# Mutating a minibinder against the copper-sensing repressor CsoR

A largely helical protein surface that mixes greasy side chains with acids and bases poses a chemical problem. A binder gains by shielding nonpolar groups from water, but pays for any polar group it buries without a partner. Our target, the copper-sensing transcriptional repressor CsoR, presents such a surface, and our binder is an 86-residue minibinder.

Target sequence: MAKQRTGAPAELHGSLDATTAGDVLTRLRRVEGQIQGIGRMIEQGRDCHAIAQQMGAAKAALERATVQLMTSSLVQCLKPGKNGAIDQQEIARLTDTFAKILG

Starting binder: SDEEYRRDTRRALRELADLLEEIAAGDTDPATRARQRRRLARIGRSLIRSEAREAGNPDFDDGSIERVARNFAELNRLLFGGDDDD

In silico complex, binder last:
């Protein structure tokens, strides 16, 4: 069987608004740059303590992107989609997922 | 420091996850709901402080603090404020 296409993320059209997606993507692009910079430090033979500090900074930046995603996703799920009904089970699933990601 | 930021942020998000699971698990009396509402506010302030510590960081965004504050104010209203006027 053909694998499902890996193009546009199908889940995003039902879960994130465009503002949240843009904010998270901007933060992720910054993390990408930080990771590339760490790679260059390693290639240049920079001090291992300096490399570890930059790894910590990149991890913190990714955690900020995760905070933005989590808080915005929770707001999105709690907005009344119909009659103000709030799906508490979906809230629990989202928070469990983000807690596992953050450790 | 970076280590302090990571620790404080991870703690705040874990506390948020625990609080939301508690709220989702069942109905609670009004006194418990008031404490949960205050807990949510404290968690939001803790995340705002963690974001603000990065003010010298090149990827810091003033809008990030405002968005966290706005998201937590809206969470408060959606979870606790629909039953009552201020």
């Amino acid at each position: 069987m053909a694998k499902q296409r890996t193009g546009a993320p199908a889940e995003l059209h039902g879960s994130l608004d465009a503002t949240t997606a843009g904010d998270v993507l901007t933060r992720l692009r910054r993390v990408e740059g930080q990771i590339q910079g760490i790679g260059r430090m390693i290639e240049q033979g920079r001090d291992c303590h300096a490399i570890a500090q930059q790894m910590g900074a990149a991890k913190a930046a990714l955690e900020r992107a995760t905070v933005q995603l989590m808080t915005s996703s929770l707001v999105q799920c709690l907005k009344p989609g119909k009659n103000g009904a709030i799906d508490q089970q979906e809230i629990a699933r989202l928070t469990d997922t983000f807690a596992k990601i953050l450790g | 420091s970076d280590e302090e930021y990571r620790r404080d942020t991870r703690r705040a998000l874990r506390e948020l996850a625990d609080l939301l699971e508690e709220i989702a698990a069942g109905d609670t009396d009004p006194a418990t709901r008031a404490r949960q509402r205050r807990r949510l506010a404290r968690i939001g302030r803790s995340l705002i402080r963690s974001e603000a510590r990065e003010a010298g960081n090149p990827d810091f965004d003033d809008g990030s603090i405002e968005r966290v504050a706005r998201n937590f104010a809206e969470l408060n209203r959606l979870l606790f404020g629909g039953d009552d006027d201020d």

Every structure and binding outcome here is a computer prediction, and none has been measured in an experiment.

Each candidate carries one or more mutations in the binder and is compared with the reference, the best design so far. Its mutations are kept only if it becomes the new reference. We begin with the starting binder, which has no reliably predicted position on the target.

## R67K

Binder Arg67, in helix 3, has no contacts we can trust yet. How does the R67K candidate compare with the reference in predicted affinity?

It matches the reference closely. Lysine preserves the positive charge, and the binder still has no dependable placement.

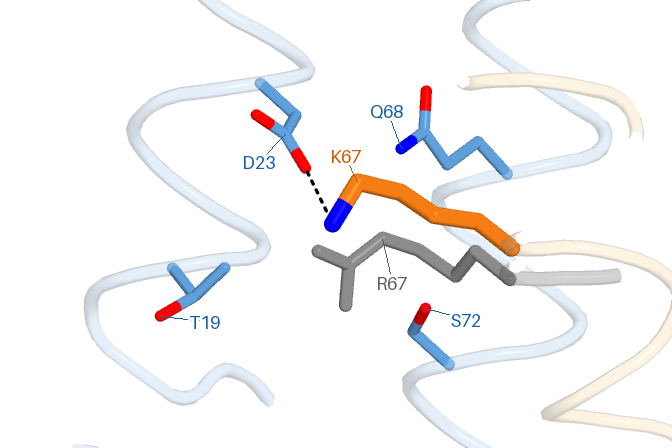
R67K beside target Thr19, Asp23, Gln68 and Ser72, with the old side chain gray, the new one orange and target residues blue. Only one of the repeated predictions is pictured each time, with dashes for its possible hydrogen bonds; the discussion ignores those that don't recur across predictions.

## D2I and L47V

Binder Asp2 lies in helix 1 and Leu47 in helix 2, both without known partners. Does predicted binding drop with D2I and L47V?

No, it holds steady. Trading an acid for a greasy group and shortening a leucine leave the docking uncertain, so we learn little about either position.

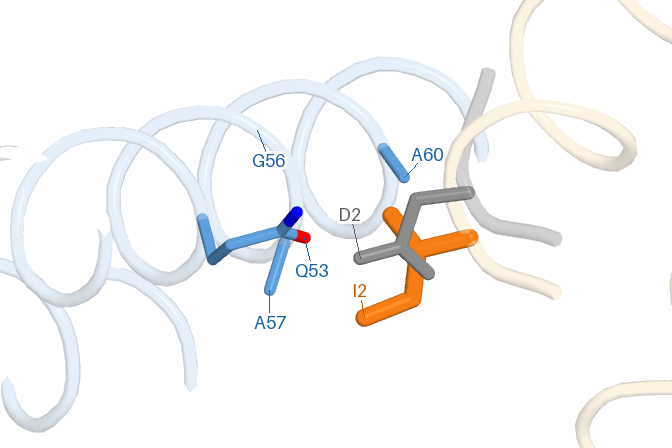
D2I with target Gln53, Gly56, Ala57 and Ala60.

## L13I

Binder Leu13, in helix 1, likewise has no established contacts. Does L13I make this a weaker binder in the prediction?

No, it is essentially unchanged. The side chain branches closer to the backbone, but without a credible complex we cannot judge its fit.

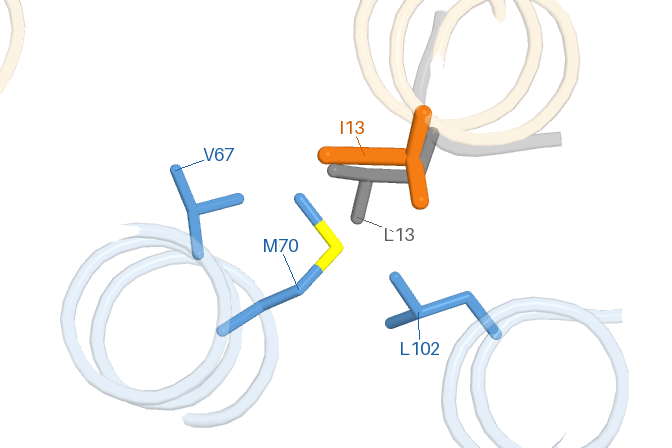
L13I with target Val67, Met70 and Leu102.

## A17L and E21R

Binder Ala17 and Glu21 sit a turn apart in helix 1, with no assignable partners. Would we regret ordering A17L with E21R, going by predicted binding?

No, it improves greatly, and this candidate becomes the reference. The binder now docks convincingly. Leu17 nestles among target Met70, Thr95, Phe98 and Ala99, while Arg21 lies against target Thr95 and hydrogen-bonds to it. Leucine plausibly supplies a nonpolar anchor that alanine is too short to provide, and the charge reversal may suit nearby target Asp96. Because the mutations arrive together, neither can take sole credit.

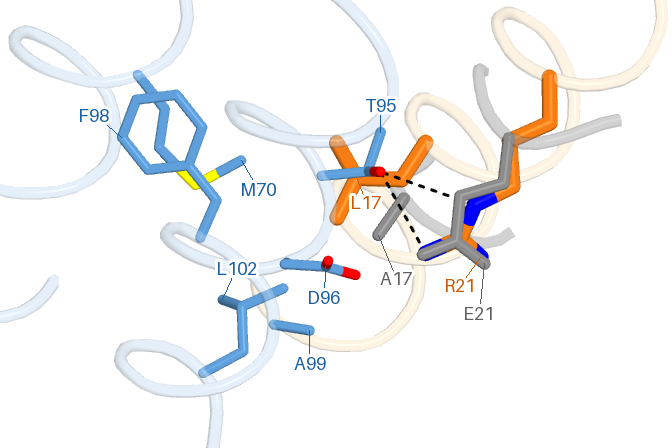
A17L and E21R with target Met70, Thr95, Asp96, Phe98, Ala99 and Leu102.

## R6N

Binder Arg6, in helix 1, rests on target Lys59, Ala60 and Glu63, its charge close to the lysine's like charge. What is the predicted effect of R6N on binding?

Decline. Asn6 touches only target Glu63, and binder Arg67 loses a hydrogen bond to target Gln68. The long arginine's packing probably outweighs its repulsion from the lysine.

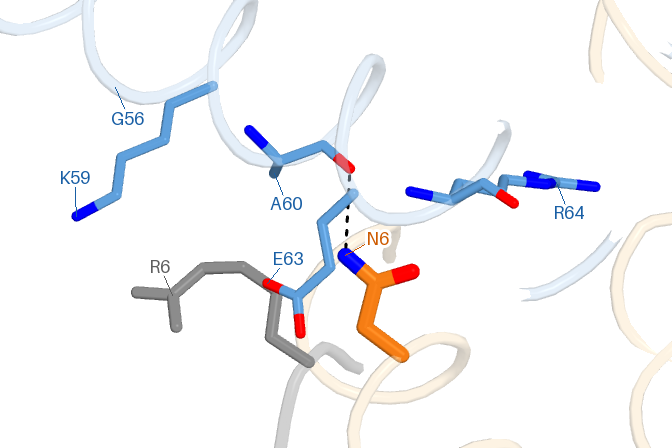
R6N with target Lys59, Ala60, Glu63 and Arg64.

## E74G

Binder Glu74, in helix 3, leans on target Val75. Is E74G predicted to make the binder stickier?

No, less sticky. Gly74 makes no lasting contact, and binder Asp61 loses its salt bridge with target Arg27. Glycine removes the carbons that covered the valine and may also loosen the helix.

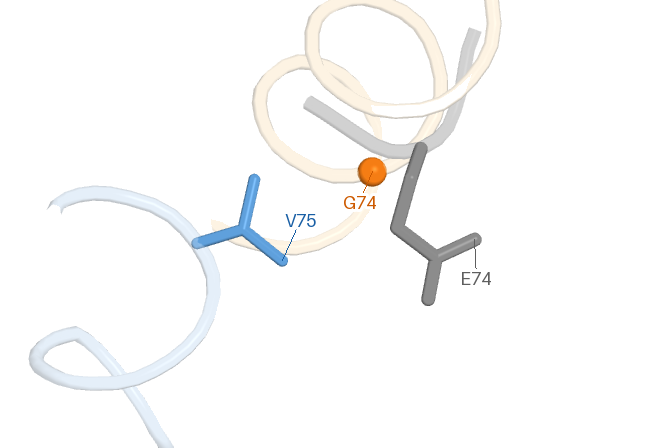
E74G with target Val75.

## R67E

Binder Arg67 now forms a salt bridge with target Asp23, and both touches and hydrogen-bonds to target Gln68. How does R67E compare with the reference in predicted affinity?

It outperforms the reference and replaces it. Glu67 still rests against target Gln68, but puts a negative charge near target Asp23. These contacts do not explain the gain. Perhaps removing a positive charge near target Arg27 matters more than the lost bridge.

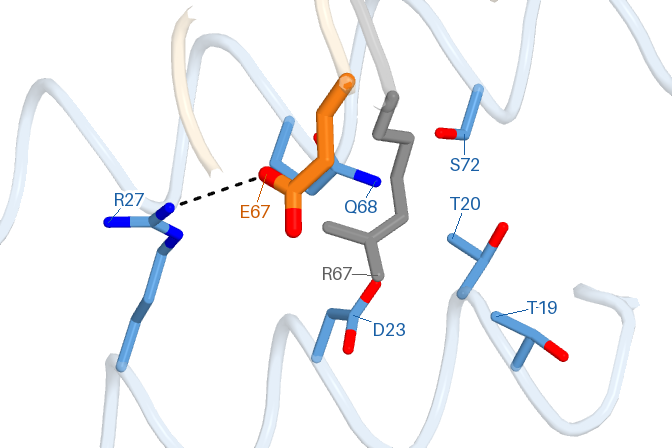
R67E with target Asp23, Arg27, Gln68 and Ser72.

## L20I and L75W

Binder Leu20, in helix 1, touches target Leu74 and Thr95, while binder Leu75, in helix 3, touches target Leu74 and Val75. Does predicted binding drop with L20I and L75W?

Yes, steeply. Ile20 keeps only target Thr95, while Trp75 spreads across target Thr71, Leu74, Val75 and Leu78. Binder Arg14 gains a hydrogen bond to the backbone of target Gly103, but binder Leu16 loses target Leu74, and binder Leu78 loses target Val75. The bulky ring may wedge its neighbors away, though the isoleucine could also be responsible.

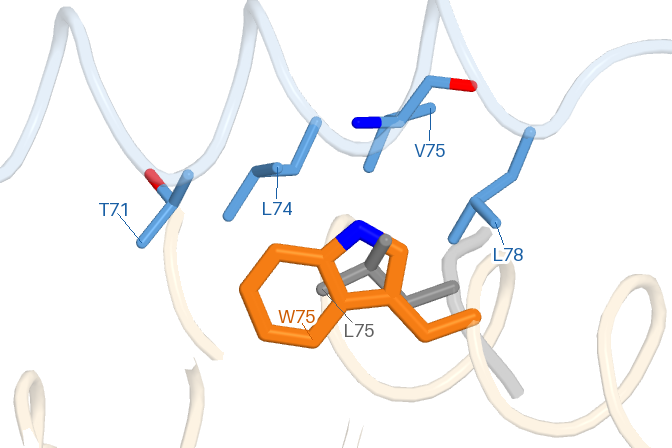
L75W with target Thr71, Leu74, Val75 and Leu78.

## L13I and L78P

Binder Leu13 now sits against target Val67, Met70 and Leu102. Binder Leu78, in helix 3, covers target Val75, Leu78 and Lys79. Do L13I and L78P make a weaker binder in the prediction?

Yes, much weaker. Ile13 trades target Met70 for Glu63, and Pro78 has no stable contact. The binder shifts, with its Thr9 meeting target Arg64 and its Asp2, Tyr5 and Arg6 each giving up packing. Proline, which disrupts helices, is the natural suspect, but the earlier L13I candidate never docked reliably and cannot clear the isoleucine.

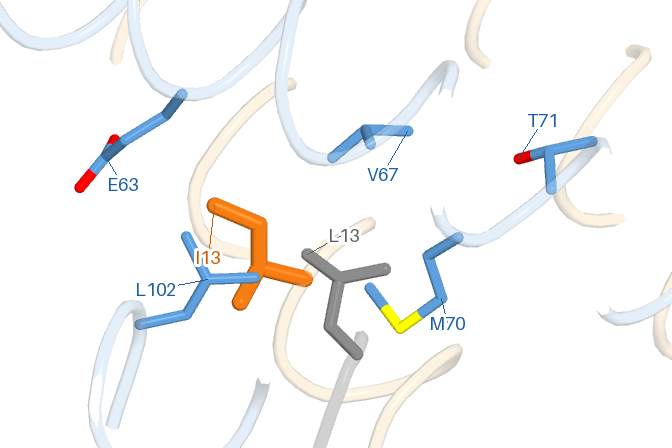
L13I with target Glu63, Val67, Met70 and Leu102.

## E54Q and E67S

Binder Glu54, in helix 2, forms a salt bridge with target Arg64, and binder Glu67 touches target Gln68 near the like-charged Asp23. Would we regret ordering E54Q with E67S, judging by the prediction?

No, binding is expected to improve, and both mutations join the reference. Gln54 only grazes target Ala60 and Arg64, and Ser67 only grazes target Asp23 and Gln68. Binder Asp61 releases target Arg27, but binder Asp62 now bridges to target Arg27 and Arg64, and binder Ser64 hydrogen-bonds to that Arg64. Reduced repulsion and this rearranged network may both help, though the mutations' shares cannot be separated.

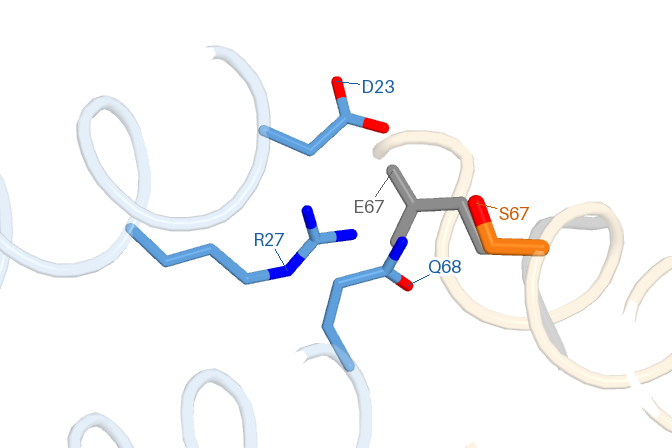
E67S with target Asp23, Arg27 and Gln68.

## F60Q

Binder Phe60 sits in a loop, with no persistent target contact. What is the predicted effect of F60Q on binding?

None. Gln60 also stays clear of the target, which probably explains the tolerance, although binder Arg10 stops touching target Glu63. The reference keeps its phenylalanine.

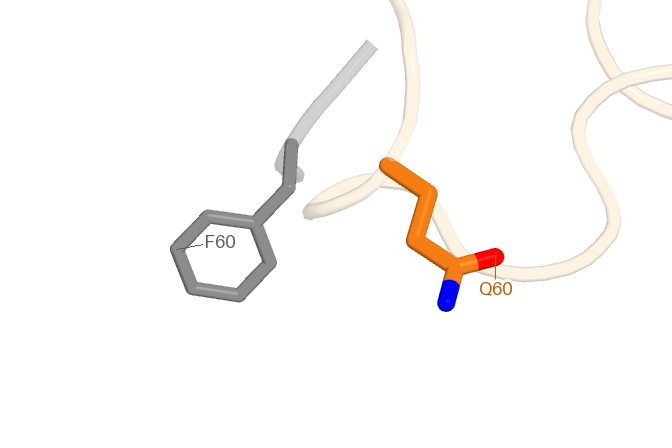
F60Q, with no target residue near enough to draw.

## T28S and S67R

Binder Thr28 is a loop residue with no regular target partner, and binder Ser67 just brushes target Asp23 and Gln68. Are T28S and S67R predicted to make the binder stickier?

No, less sticky. Ser28 remains out of contact. Arg67 pairs with target Asp23 and touches Gln68, but approaches the positive Arg27. Binder Asp61 regains target Arg27 and binder Asp59 bonds to target Gln34, yet binder Asp62 loses its bridges to target Arg27 and Arg64, and binder Arg10 its bridge to target Glu63. The exchange appears unfavorable, though this pair alone cannot tell us which mutation causes it.

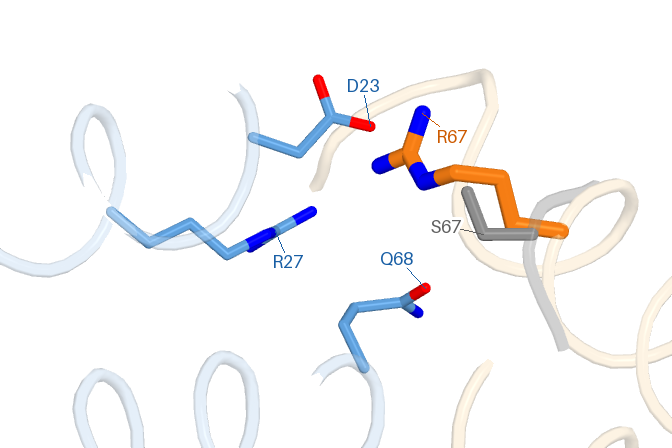
S67R with target Asp23, Arg27 and Gln68.

## N71R

Binder Asn71, in helix 3, hydrogen-bonds to target Thr71 and Ser72 and touches target Thr71 and Val75. How does N71R compare with the reference in predicted affinity?

It falls short. Arg71 bonds to target Thr20 and Ser72, giving up the bond to Thr71 and the contact with Val75. Binder Asp59 gains a bridge to target Arg30, but binder Asp62 loses target Arg27 and Arg64, and binder Ser64 also loses that Arg64. Arginine seems too long for a spot that suits a compact amide.

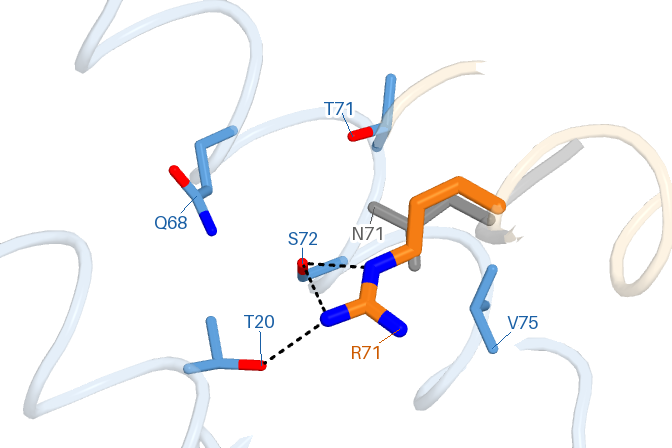
N71R with target Thr20, Thr71, Ser72 and Val75.

## S67R

Binder Ser67, lightly touching target Asp23 and Gln68, is now mutated alone. Does predicted binding drop with S67R?

Yes, it drops, even without T28S. Arg67 bridges to target Asp23, bonds to Thr20 and touches Gln68, and binder Gln54 gains a bond to target Arg64. However, binder Glu51 loses its bridge to target Arg64, and binder Asp62 again loses target Arg27. Arginine here seems to unsettle neighboring charge pairs, which would also fit the earlier benefit of replacing it.

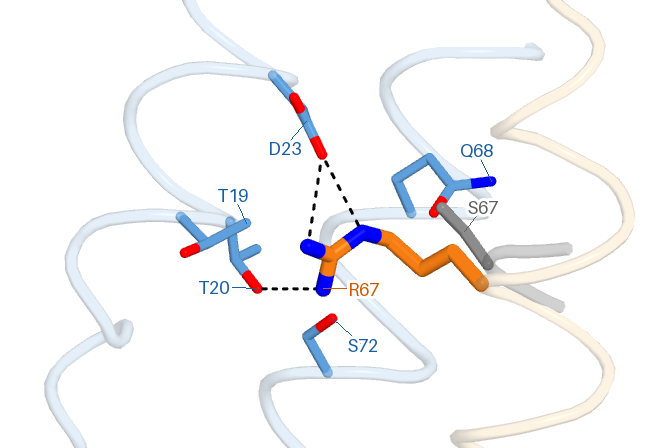
S67R with target Thr20, Asp23, Gln68 and Ser72.

## A24M

Binder Ala24, in helix 1, touches target Ile91. Does A24M make this a weaker binder in the prediction?

No, a stronger one, and it becomes the reference. Met24 has the same partner, so the gain may come from its longer, flexible side chain covering the isoleucine more fully.

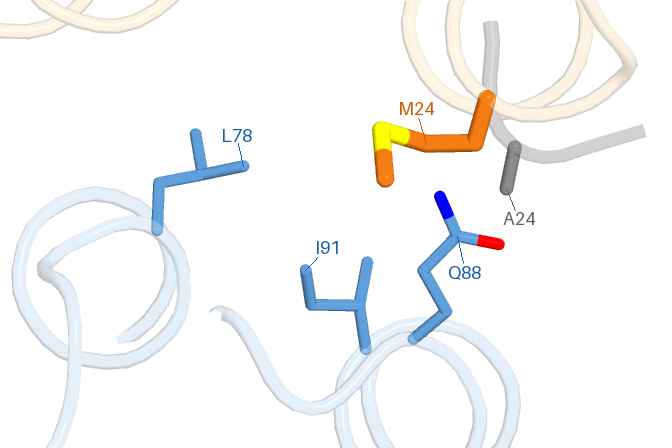
A24M with target Leu78, Gln88 and Ile91.

## R10W and S64Y

Binder Arg10, in helix 1, lies against target Leu102. Binder Ser64, in helix 3, hydrogen-bonds to target Arg27 and Arg64. Would we regret ordering R10W with S64Y?

Probably, since predicted binding gets worse. Trp10 touches target Glu63, Thr66 and Leu102, while Tyr64 lies against target Arg27, Arg64 and Val67 without the serine's hydrogen bonds. Binder Arg6 gains a bridge to target Glu63, but binder Asp2 lets go of target Gly56, Ala57 and Ala60. Either ring might be too bulky for a close approach.

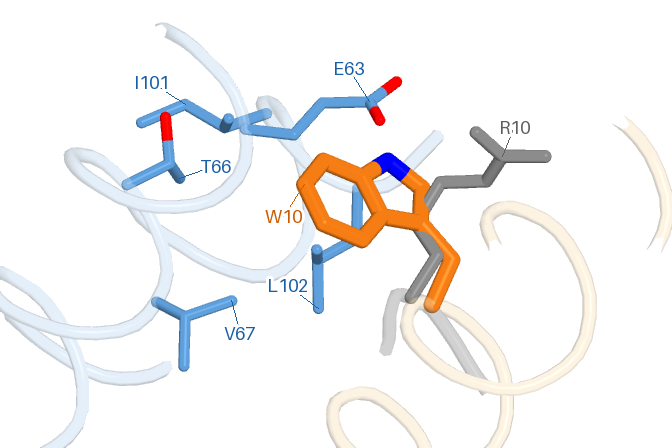
R10W with target Glu63, Thr66, Val67 and Leu102.

## L13F and R14Y

Binder Leu13 contacts target Val67, Met70 and Leu102, while its helix 1 neighbor Arg14 hydrogen-bonds to the backbone of target Gly103. What is the predicted effect of L13F with R14Y on binding?

Decline, and a large one. Phe13 leaves target Val67 and reaches Leu74 and Phe98, and Tyr14 touches target Ala99 and bonds to its backbone. Despite some new contacts elsewhere, binder Leu16 loses target Leu74 and binder Leu17 loses target Phe98. Phe13 may be displacing these leucines, although the tyrosine's part is unresolved.

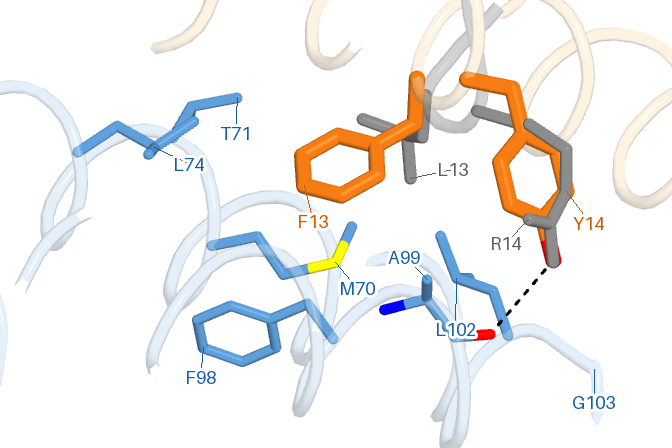
L13F and R14Y with target Met70, Leu74, Phe98, Ala99, Leu102 and Gly103.

## L75D

Binder Leu75 sits against target Leu74 and Val75. Is L75D predicted to make the binder stickier?

No, far less sticky. The candidate no longer docks reliably. Aspartate would have to shed water against greasy side chains that cannot offset its charge, a likely reason for the loss.

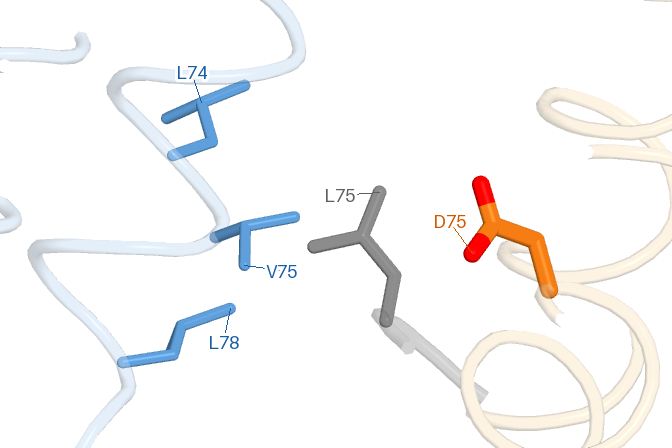
L75D, overlaid on the reference's pose, with target Leu74, Val75 and Leu78.

## N71F

Binder Asn71 hydrogen-bonds to target Thr71 and Ser72 while touching target Val75. How does N71F compare with the reference in predicted affinity?

It falls far short. Phe71 touches target Thr71 and Val75, but its ring cannot replace the hydrogen bonds. Binder Leu13 also loses target Val67, and binder Leu16 loses target Leu74. Together with N71R, this suggests that both small size and polarity matter here.

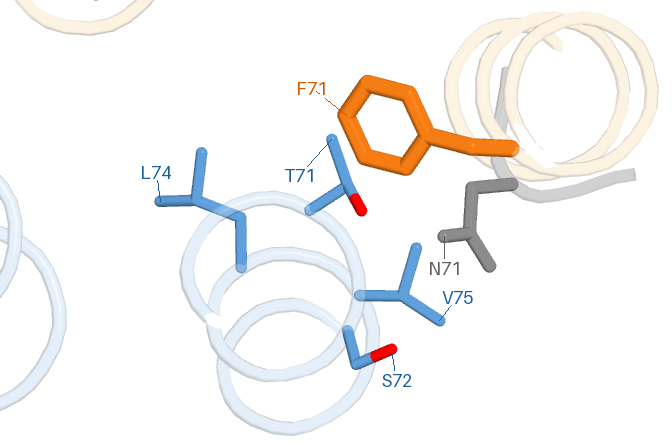
N71F with target Thr71, Ser72, Leu74 and Val75.

## The design with A17L, E21R, A24M, E54Q and R67S

The best design is the reference established by A24M. It is predicted to bind far better than the starting binder, with a confidently modelled interface.

Final binder: SDEEYRRDTRRALRELLDLLREIMAGDTDPATRARQRRRLARIGRSLIRSEARQAGNPDFDDGSIESVARNFAELNRLLFGGDDDD

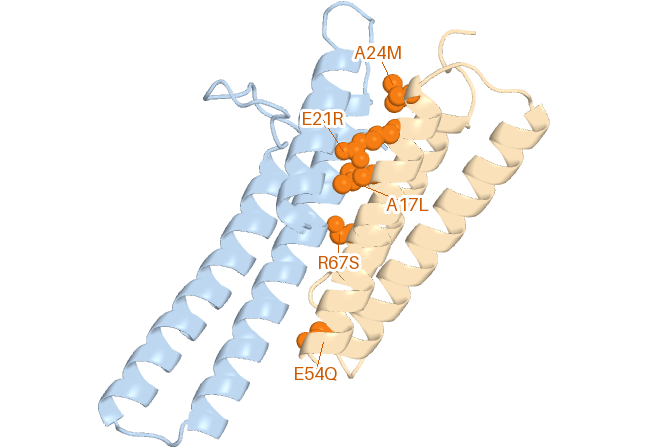
The whole final complex, with the target pale blue, the binder pale orange and side chains that differ from the start as orange spheres.

## What CsoR wants from a binder

The predictions favor a nonpolar core of moderately sized side chains. In helix 1, binder Leu13, Leu16, Leu17 and Leu20 together cover target Val67, Met70, Leu74, Thr95, Phe98, Ala99 and Leu102, and binder Met24 covers target Ile91. From helix 3, binder Leu75 and Leu78 take up target Leu74, Val75 and Leu78, with binder Glu74 also resting on that valine.

Around this core, they favor well-placed polar groups. Binder Asn71 bonds to target Thr71 and Ser72, and a small, neutral Ser67 bonds to target Gln68. Binder Asp62 and Ser64 engage target Arg27 and Arg64, with binder Glu51 also pairing with the latter. Binder Arg21 ends up bridged to target Asp96, while the long binder Arg6 lies across target Lys59, Ala60 and Glu63.

The predictions argue against placing, in the binder, an acid at 75, arginine at 67, arginine or phenylalanine at 71, asparagine at 6 or glycine at 74. Proline at 78 and aromatic rings at 10, 13, 14, 64 or 75 also look risky, though each is tested only alongside another mutation. Above all, they favor judging a new contact together with whatever its neighbors lose.